User: What surface does this minibinder cover on its target, the N,N'-diacetylchitobiose-specific EIIB component of the PTS system?

Target: MKKILLCCSAGMSTSMLVKKMQQAAESKGIECKIDALSVNAFEEAIQEYDVCLLGPQVRFQLEELRKTADEYGKNIAAISPQAYGMMKGDEVLQQALDLIN

Starting binder, 91 residues: SIRRLLRRYKKEFLSNLSDELLIEVARAVLRLFRRIERGEEVEEEIVEVEGRTYVIDGEEARELLENEEDFDSLEDLALFRAFYLAEYKNQ

Here is the predicted structure of the unmutated complex.
Amino acid sequence: MKKILLCCSAGMSTSMLVKKMQQAAESKGIECKIDALSVNAFEEAIQEYDVCLLGPQVRFQLEELRKTADEYGKNIAAISPQAYGMMKGDEVLQQALDLIN
Amino acid sequence: SIRRLLRRYKKEFLSNLSDELLIEVARAVLRLFRRIERGEEVEEEIVEVEGRTYVIDGEEARELLENEEDFDSLEDLALFRAFYLAEYKNQ
Repeated sequence: MKKILLCCSAGMSTSMLVKKMQQAAESKGIECKIDALSVNAFEEAIQEYDVCLLGPQVRFQLEELRKTADEYGKNIAAISPQAYGMMKGDEVLQQALDLIN
Repeated sequence: SIRRLLRRYKKEFLSNLSDELLIEVARAVLRLFRRIERGEEVEEEIVEVEGRTYVIDGEEARELLENEEDFDSLEDLALFRAFYLAEYKNQ
């Protein structure tokens, strides 16, 4: 089972994106766990996940958080702003899956 | 009611943009949404506020309206779009 973490500043619009990602995963028959957490929870949470995507709101922290993700062998990237702004759950899901080794 | 809802979305997006800018962009998005719901074909709406120009694309607005049921109201969706335009889309 693939485990995907989304980190953002709040979570309301991100939980709608998680719903869209879960719907896309179900339609493709992909078993995955998708959770949205505050970026402040990243260091405690990242070990439990295979990949992390950052919401555009916290993109400025990407390189700092990458140092921690690298320590656990986990990839991290910022969510595509276009996919985020249009709530394209299938595209964000694919971005996350492409980053899992 | 856009002003009342704004407080909710500013926490989410960590915006340092003025309330008036965000309200004016959101109102333009809301007007575009309403025109589309009435069946009008709109290519774009352009709003200028505080020396900035925002282009609200009609095709993207139409597509985004497909997600209306995921929001509490059309005003919420308009604010979501306004924050995206103001913070992330380059203008």

Reply: It covers a methionine-rich surface formed by target Met12, Met16, Met86 and Met87, with Ser13, Lys19, Lys20 and Lys88 offering polar contacts. The structures and binding effects here are all computed, and none of these binders has been made or measured.

User: What happens with phenylalanine 13 to serine and glutamate 60 to threonine in the binder?

Reply: Loop residue Phe13 grazes target Ser13, Gln57 and Tyr84, while Glu60 in helix 3 rests on target Met86. Predicted affinity decreases sharply. The mutant has no reliable pose, and the effects of the edits cannot be separated.

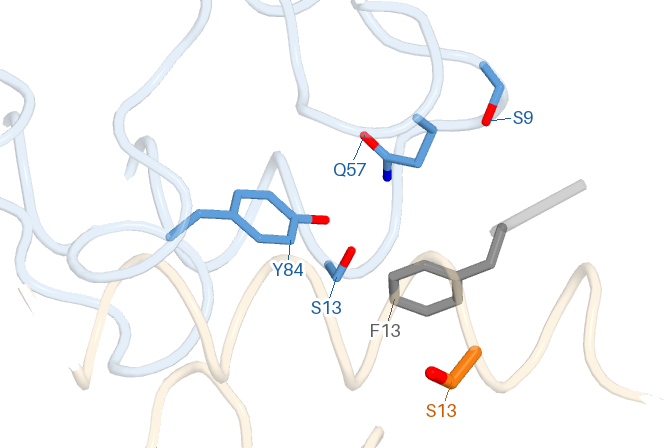
Phenylalanine 13 to serine, overlaid on the parent's pose near target Ser9, Ser13, Gln57 and Tyr84, with the old side chain gray, the new orange and target residues blue. In every panel, a dashed line is a polar contact in that particular model; some don't hold up in repeat predictions, and the text doesn't count them.

User: And glutamate 12 to leucine with leucine 64 to tryptophan?

Reply: Glu12 in helix 1 hydrogen-bonds to target Ser9 and Ser13, and Leu64 in helix 3 touches target Met86. The predicted loss is large, with no dependable pose. Leucine cannot make side-chain hydrogen bonds, and tryptophan may be too bulky, so either could be responsible.

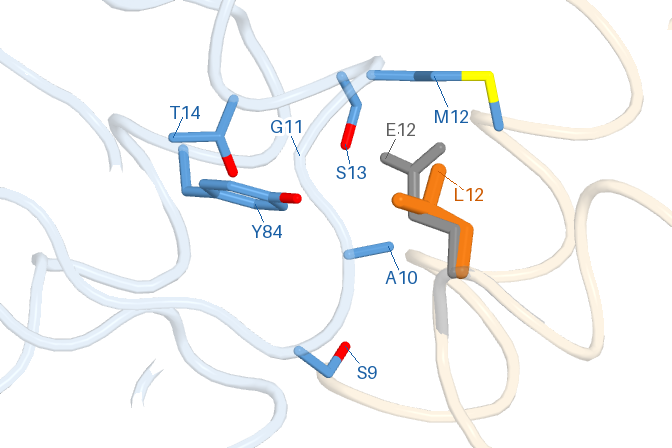
Glutamate 12 to leucine, overlaid on the parent's pose beside target Ser9 through Thr14.

User: How about phenylalanine 71 to isoleucine and phenylalanine 80 to asparagine?

Reply: Phe71, in a loop, meets target Met16. Phe80 in helix 4 covers target Ser13, Tyr84, Gly85 and Met87. This mutant scores below the parent, and its placement is uncertain. Removing both rings probably leaves the methionines less well covered.

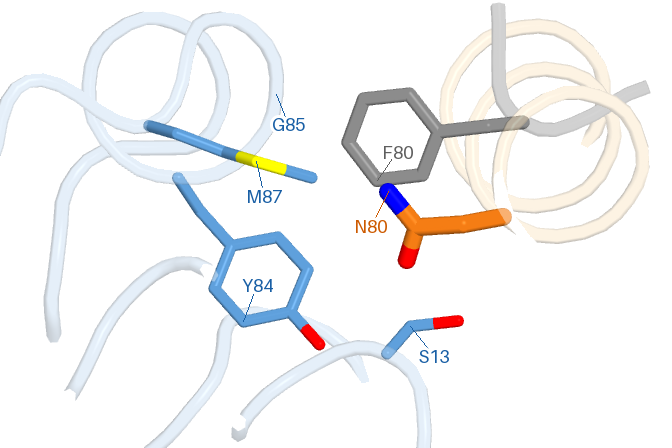
Phenylalanine 80 to asparagine, with target Ser13, Tyr84, Gly85 and Met87.

User: What about phenylalanine 80 to tyrosine, with arginine 81 to lysine?

Reply: Phe80 occupies that same patch, and its neighbor Arg81 brushes target Gly85 and Met86. By the model, the mutant is far less likely to bind. No clear pose emerges. Burying tyrosine's hydroxyl could be costly, though the lysine may contribute.

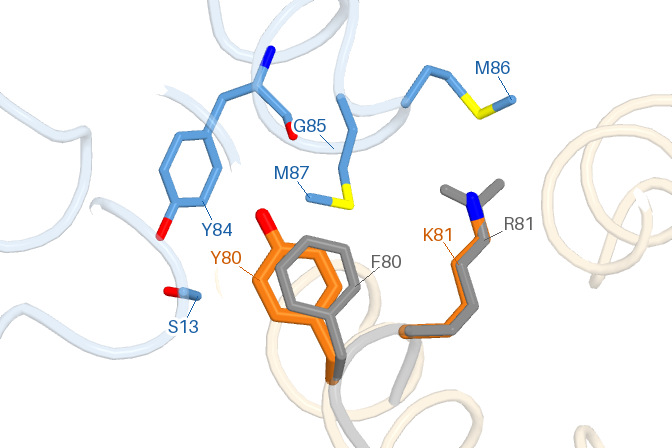
Phenylalanine 80 to tyrosine and arginine 81 to lysine, overlaid on the parent's pose near target Ser13 and Tyr84 through Met87.

User: Leucine 64 to isoleucine and arginine 81 to histidine?

Reply: Leu64 lies against target Met86, which Arg81 only skims, along with Gly85. There is a predicted gain, and this mutant becomes the parent. Ile64 reaches target Met87 as well as Met86, His81 stays marginal, and binder Tyr84 picks up Met86. Fuller hydrophobic packing is a plausible reason.

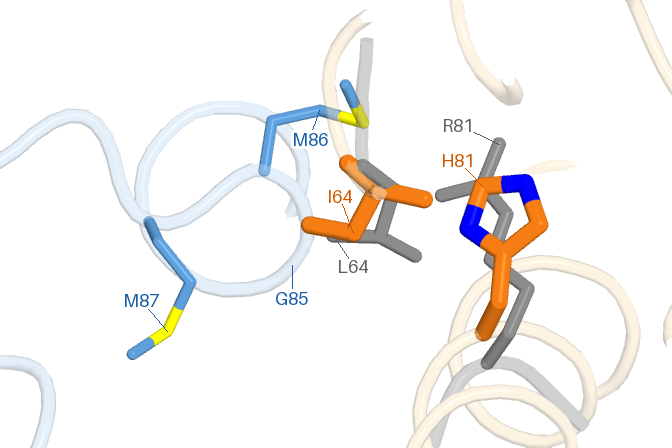
Leucine 64 to isoleucine and arginine 81 to histidine, with target Gly85, Met86 and Met87.

User: What of valine 25 to leucine, alanine 26 to methionine and arginine 27 to lysine?

Reply: All sit in helix 2, without lasting target contact. Predicted affinity increases, so all three carry forward. The new residues also stay off the target, but binder Glu12 now touches target Met12 and binder Glu60 hydrogen-bonds to target Gln82, while binder Phe80 leaves target Ser13. Any effect is presumably indirect, perhaps through helix packing.

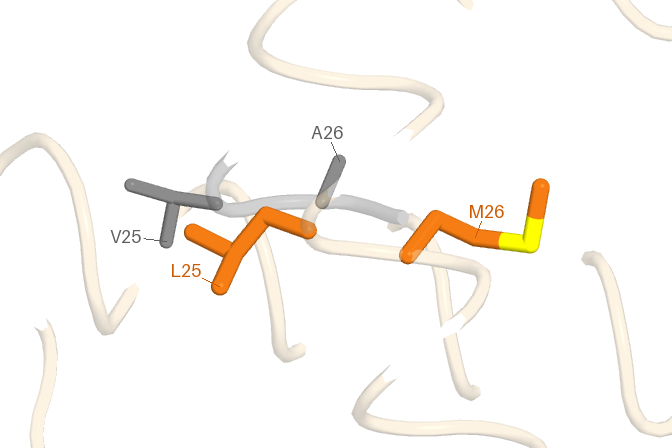
Valine 25 to leucine and alanine 26 to methionine, with no target residue near enough to draw.

User: And leucine 77 to valine with tyrosine 84 to threonine?

Reply: In binder helix 4, Leu77 grazes target Met87 and Tyr84 lies across target Gln82, Gly85 and Met86. The pair is expected to hurt greatly. There is no trustworthy pose, but threonine is probably too short to replace the ring.

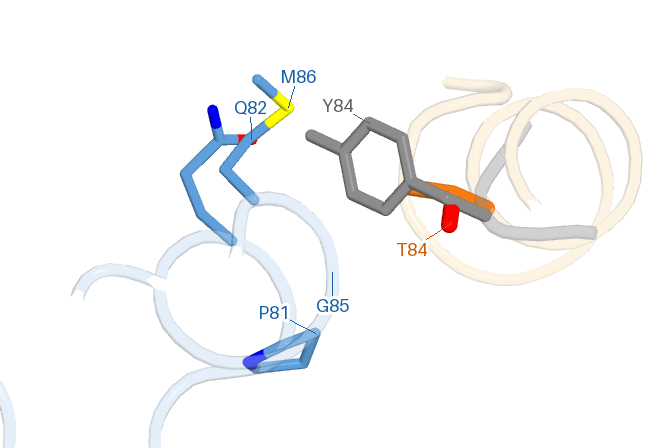
Tyrosine 84 to threonine, with target Pro81, Gln82, Gly85 and Met86.

User: How do aspartate 70 to valine and histidine 81 to threonine fare?

Reply: Asp70 in helix 3 touches target Met16 and forms salt bridges with Lys19 and Lys20, while His81 skims target Met86. Predicted affinity decreases. Val70 contacts Met16 and Lys20 but cannot pair with a charge, and Thr81 has no stable contact. Binder Glu60 also loses target Gln82. The missing polar interactions may outweigh contacts gained by helix 1.

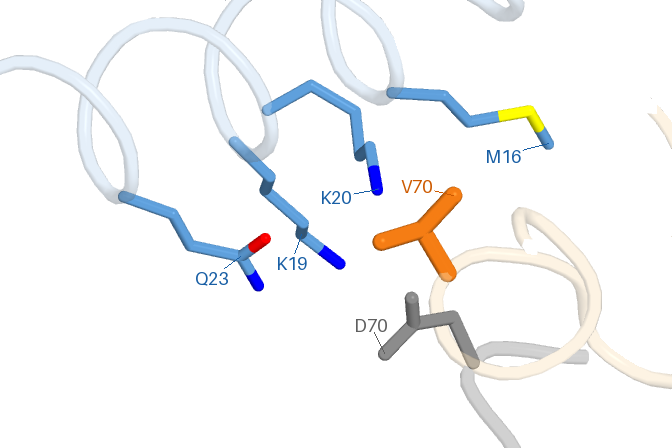
Aspartate 70 to valine, with target Met16, Lys19, Lys20 and Gln23.

User: Glutamate 63 to lysine and tyrosine 84 to glycine?

Reply: Glu63 in helix 3 touches target Met86 and pairs with Lys88, and binder Tyr84 covers target Gln82, Gly85 and Met86. The mutant scores far below the parent and has no settled pose. Lysine may repel Lys88, while glycine removes the ring and could weaken the helix.

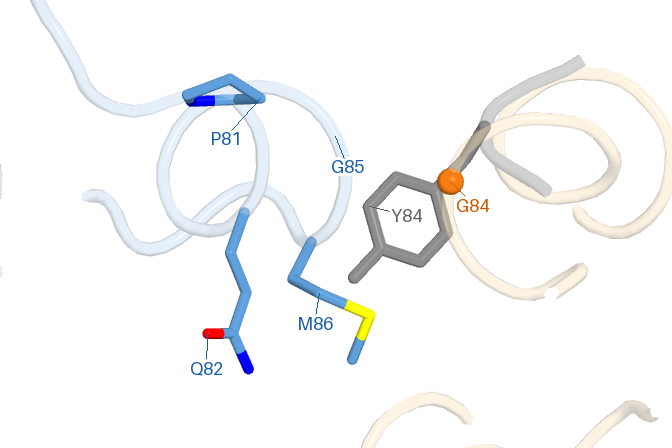
Tyrosine 84 to glycine, overlaid on the parent's pose near target Pro81, Gln82, Gly85 and Met86.

User: What about isoleucine 64 to leucine and histidine 81 to arginine, restoring the starting residues?

Reply: Ile64 spans target Met86 and Met87, and His81 lightly touches Met86. The result is a large predicted loss. The pose shifts, and although Arg81 hydrogen-bonds to the backbone of target Gly85, Leu64 misses Met87 and binder Tyr84 leaves Met86. This again suggests that covering the methionines matters.

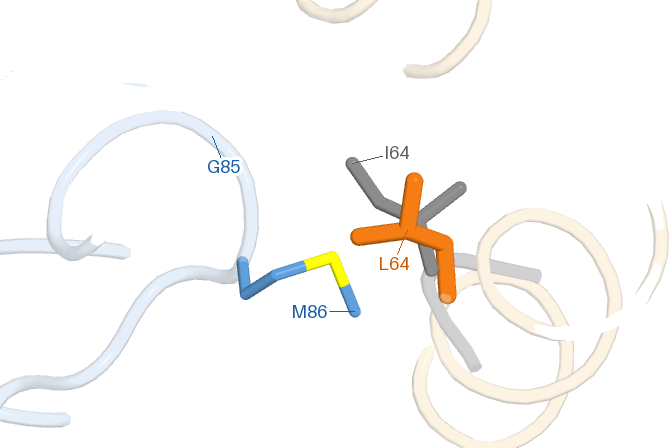
Isoleucine 64 to leucine, with the parent overlaid on the new pose near target Gly85 and Met86.

User: And lysine 11 to leucine with isoleucine 64 to valine?

Reply: Lys11 in helix 1 brushes target Ser9 and Met12, while Ile64 contacts target Met86 and Met87. Predicted affinity decreases steeply. Leu11 makes no lasting contact, and Val64 keeps only Met86. Valine's shorter reach may be the cause, despite contacts gained elsewhere, but the edit at 11 could also matter.

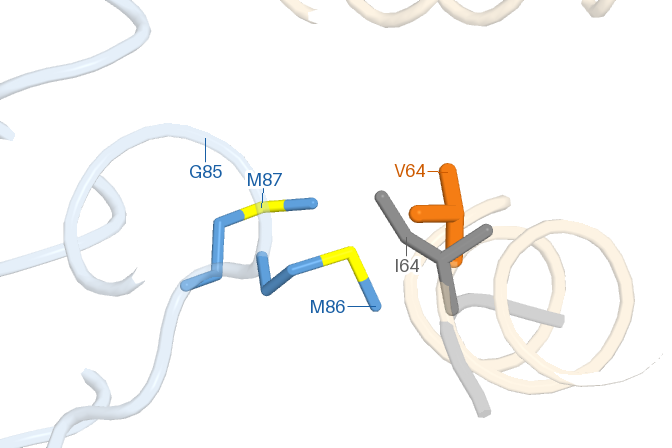
Isoleucine 64 to valine, with target Gly85, Met86 and Met87.

User: Leucine 14 to tyrosine and phenylalanine 71 to threonine?

Reply: Both are loop residues, Leu14 against target Ser9 and Gln57, and Phe71 against target Met16 and Met87. The mutant is much less likely to bind, by the model, and cannot be placed reliably. Small, polar threonine probably suits the methionines poorly, and tyrosine may crowd its site.

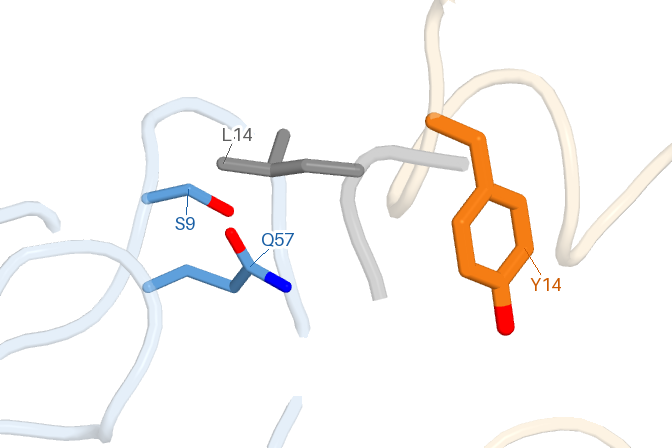
Leucine 14 to tyrosine, overlaid on the parent's pose near target Ser9 and Gln57.

User: What happens with phenylalanine 13 to serine and leucine 14 to glycine?

Reply: In this parent, Phe13 grazes target Met12, and Leu14 meets target Ser9 and Gln57. The edits are expected to help, and both are kept. Neither new residue holds a target contact, but binder Leu5, Arg8 and Tyr9 gain Met12 as binder Glu12 loses it. A more flexible loop may let helix 1 settle differently. Serine's acceptability here casts suspicion on glutamate 60 to threonine in the first mutant, although the parents differ.

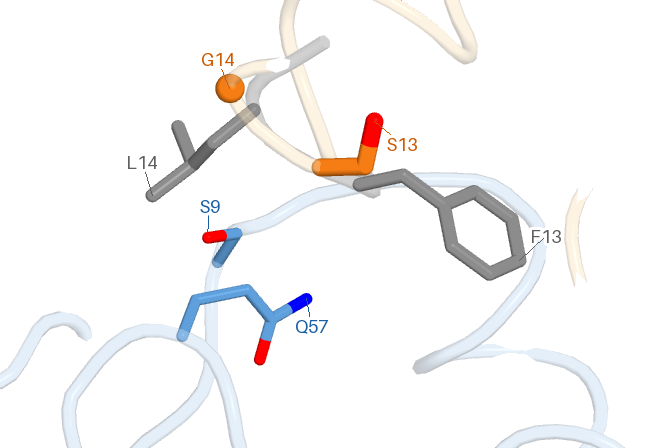
Leucine 14 to glycine and phenylalanine 13 to serine, with target Ser9 and Gln57.

User: How about glutamate 63 to arginine and tyrosine 88 to phenylalanine?

Reply: Glu63 rests on target Met86, and Tyr88 in helix 4 on target Pro56, Pro81 and Tyr84. A large predicted loss follows. Arg63 hardly reaches Met86, Phe88 keeps only the prolines, and binder Glu12 loses hydrogen bonds to target Ser9 and the Ser13 backbone. Positive charge near target Lys88 or the missing hydroxyl could be responsible.

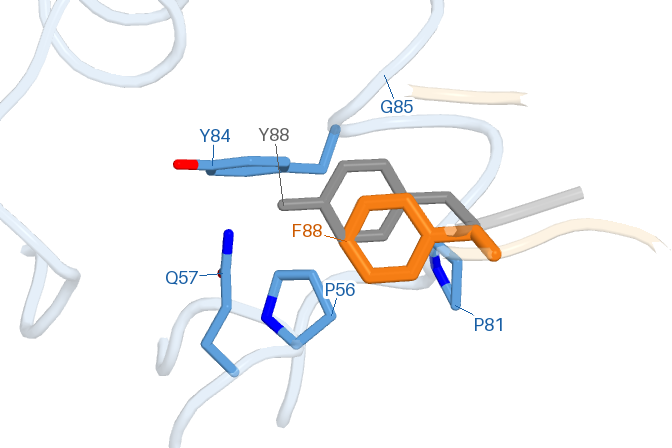
Tyrosine 88 to phenylalanine, with target Pro56, Gln57, Pro81, Tyr84 and Gly85.

User: Isoleucine 64 to methionine and leucine 74 to proline?

Reply: Ile64 touches target Met86 and Met87, while Leu74 in helix 4 has no persistent target contact. The mutant scores above the parent and replaces it. Met64 keeps both methionines, and Pro74 stays off the target. Binder Phe80 gains target Met16 and binder Tyr88 gains target Gly85, though binder Glu12 loses hydrogen bonds to target Ser9 and Tyr84. Flexible methionine may fit more easily, or proline may steady the start of its helix.

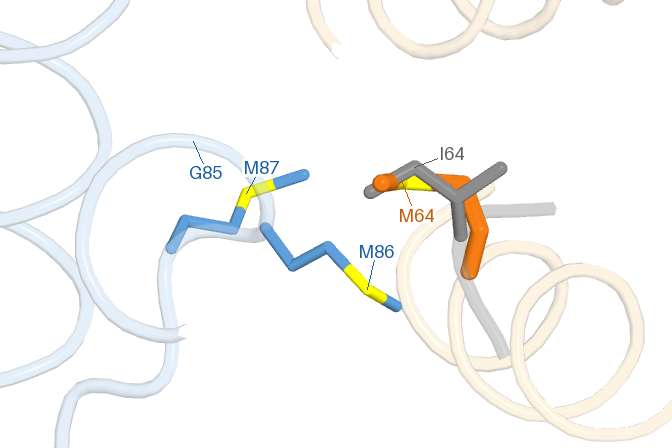
Isoleucine 64 to methionine, with target Gly85, Met86 and Met87.

User: And arginine 8 to lysine with phenylalanine 71 to leucine?

Reply: Arg8 in helix 1 lies along target Met12, and Phe71 contacts target Met16 and Met87. Predicted affinity decreases greatly, and no credible pose remains. Aromatic rings pack well against methionine sulfur, which may explain why isoleucine, threonine and leucine at 71 all accompany predicted losses, though each comes with another edit.

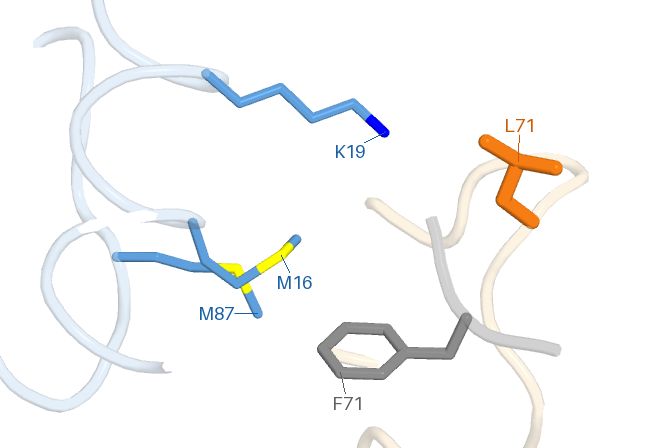
Phenylalanine 71 to leucine, overlaid on the parent's pose near target Met16, Lys19 and Met87.

User: Which design comes out best overall?

Reply: It is the mutant that introduces Met64 and Pro74, which also inherits Ser13, Gly14, Leu25, Met26, Lys27 and His81. Its predicted affinity is far above the starting binder's, and its interface is modelled with confidence.

Final binder: SIRRLLRRYKKESGSNLSDELLIELMKAVLRLFRRIERGEEVEEEIVEVEGRTYVIDGEEAREMLENEEDFDSPEDLALFHAFYLAEYKNQ

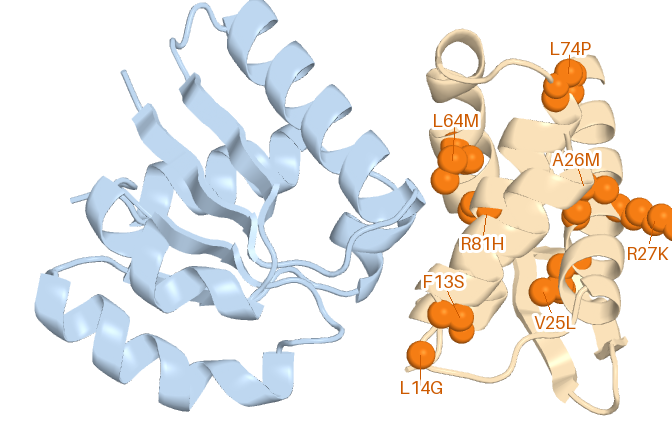
The final complex, with the target pale blue, the binder pale orange and side chains that differ from the start as orange spheres.

User: What does this target want from a binder?

Reply: The predictions favor hydrophobic cover over its methionines, bordered by acidic side chains. Because the edits come in groups, each positional preference is an inference.

At the center, they favor methionine or isoleucine at binder position 64, reaching both target Met86 and Met87, and phenylalanines at 71 and 80 over target Met16 and Met87. Binder Tyr84 extends the cover across target Gly85 and Met86, binder Tyr88 meets target Pro56 and Pro81, and binder Arg8 and Tyr9 shelter target Met12.

Around the rim, they favor binder Glu12 hydrogen-bonding to target Ser13, Glu60 to target Gln82 and Asn67 to target Lys20, with Glu63 facing target Lys88 and Asp70 facing target Lys19 and Lys20. Small residues at binder positions 13 and 14 appear useful together, even without contacts of their own.

The predictions disfavor removing or reversing those acidic charges, trading the rings at 71, 80 or 84 for smaller side chains, adding a polar group at 80, and choosing a residue at 64 that falls short of target Met87.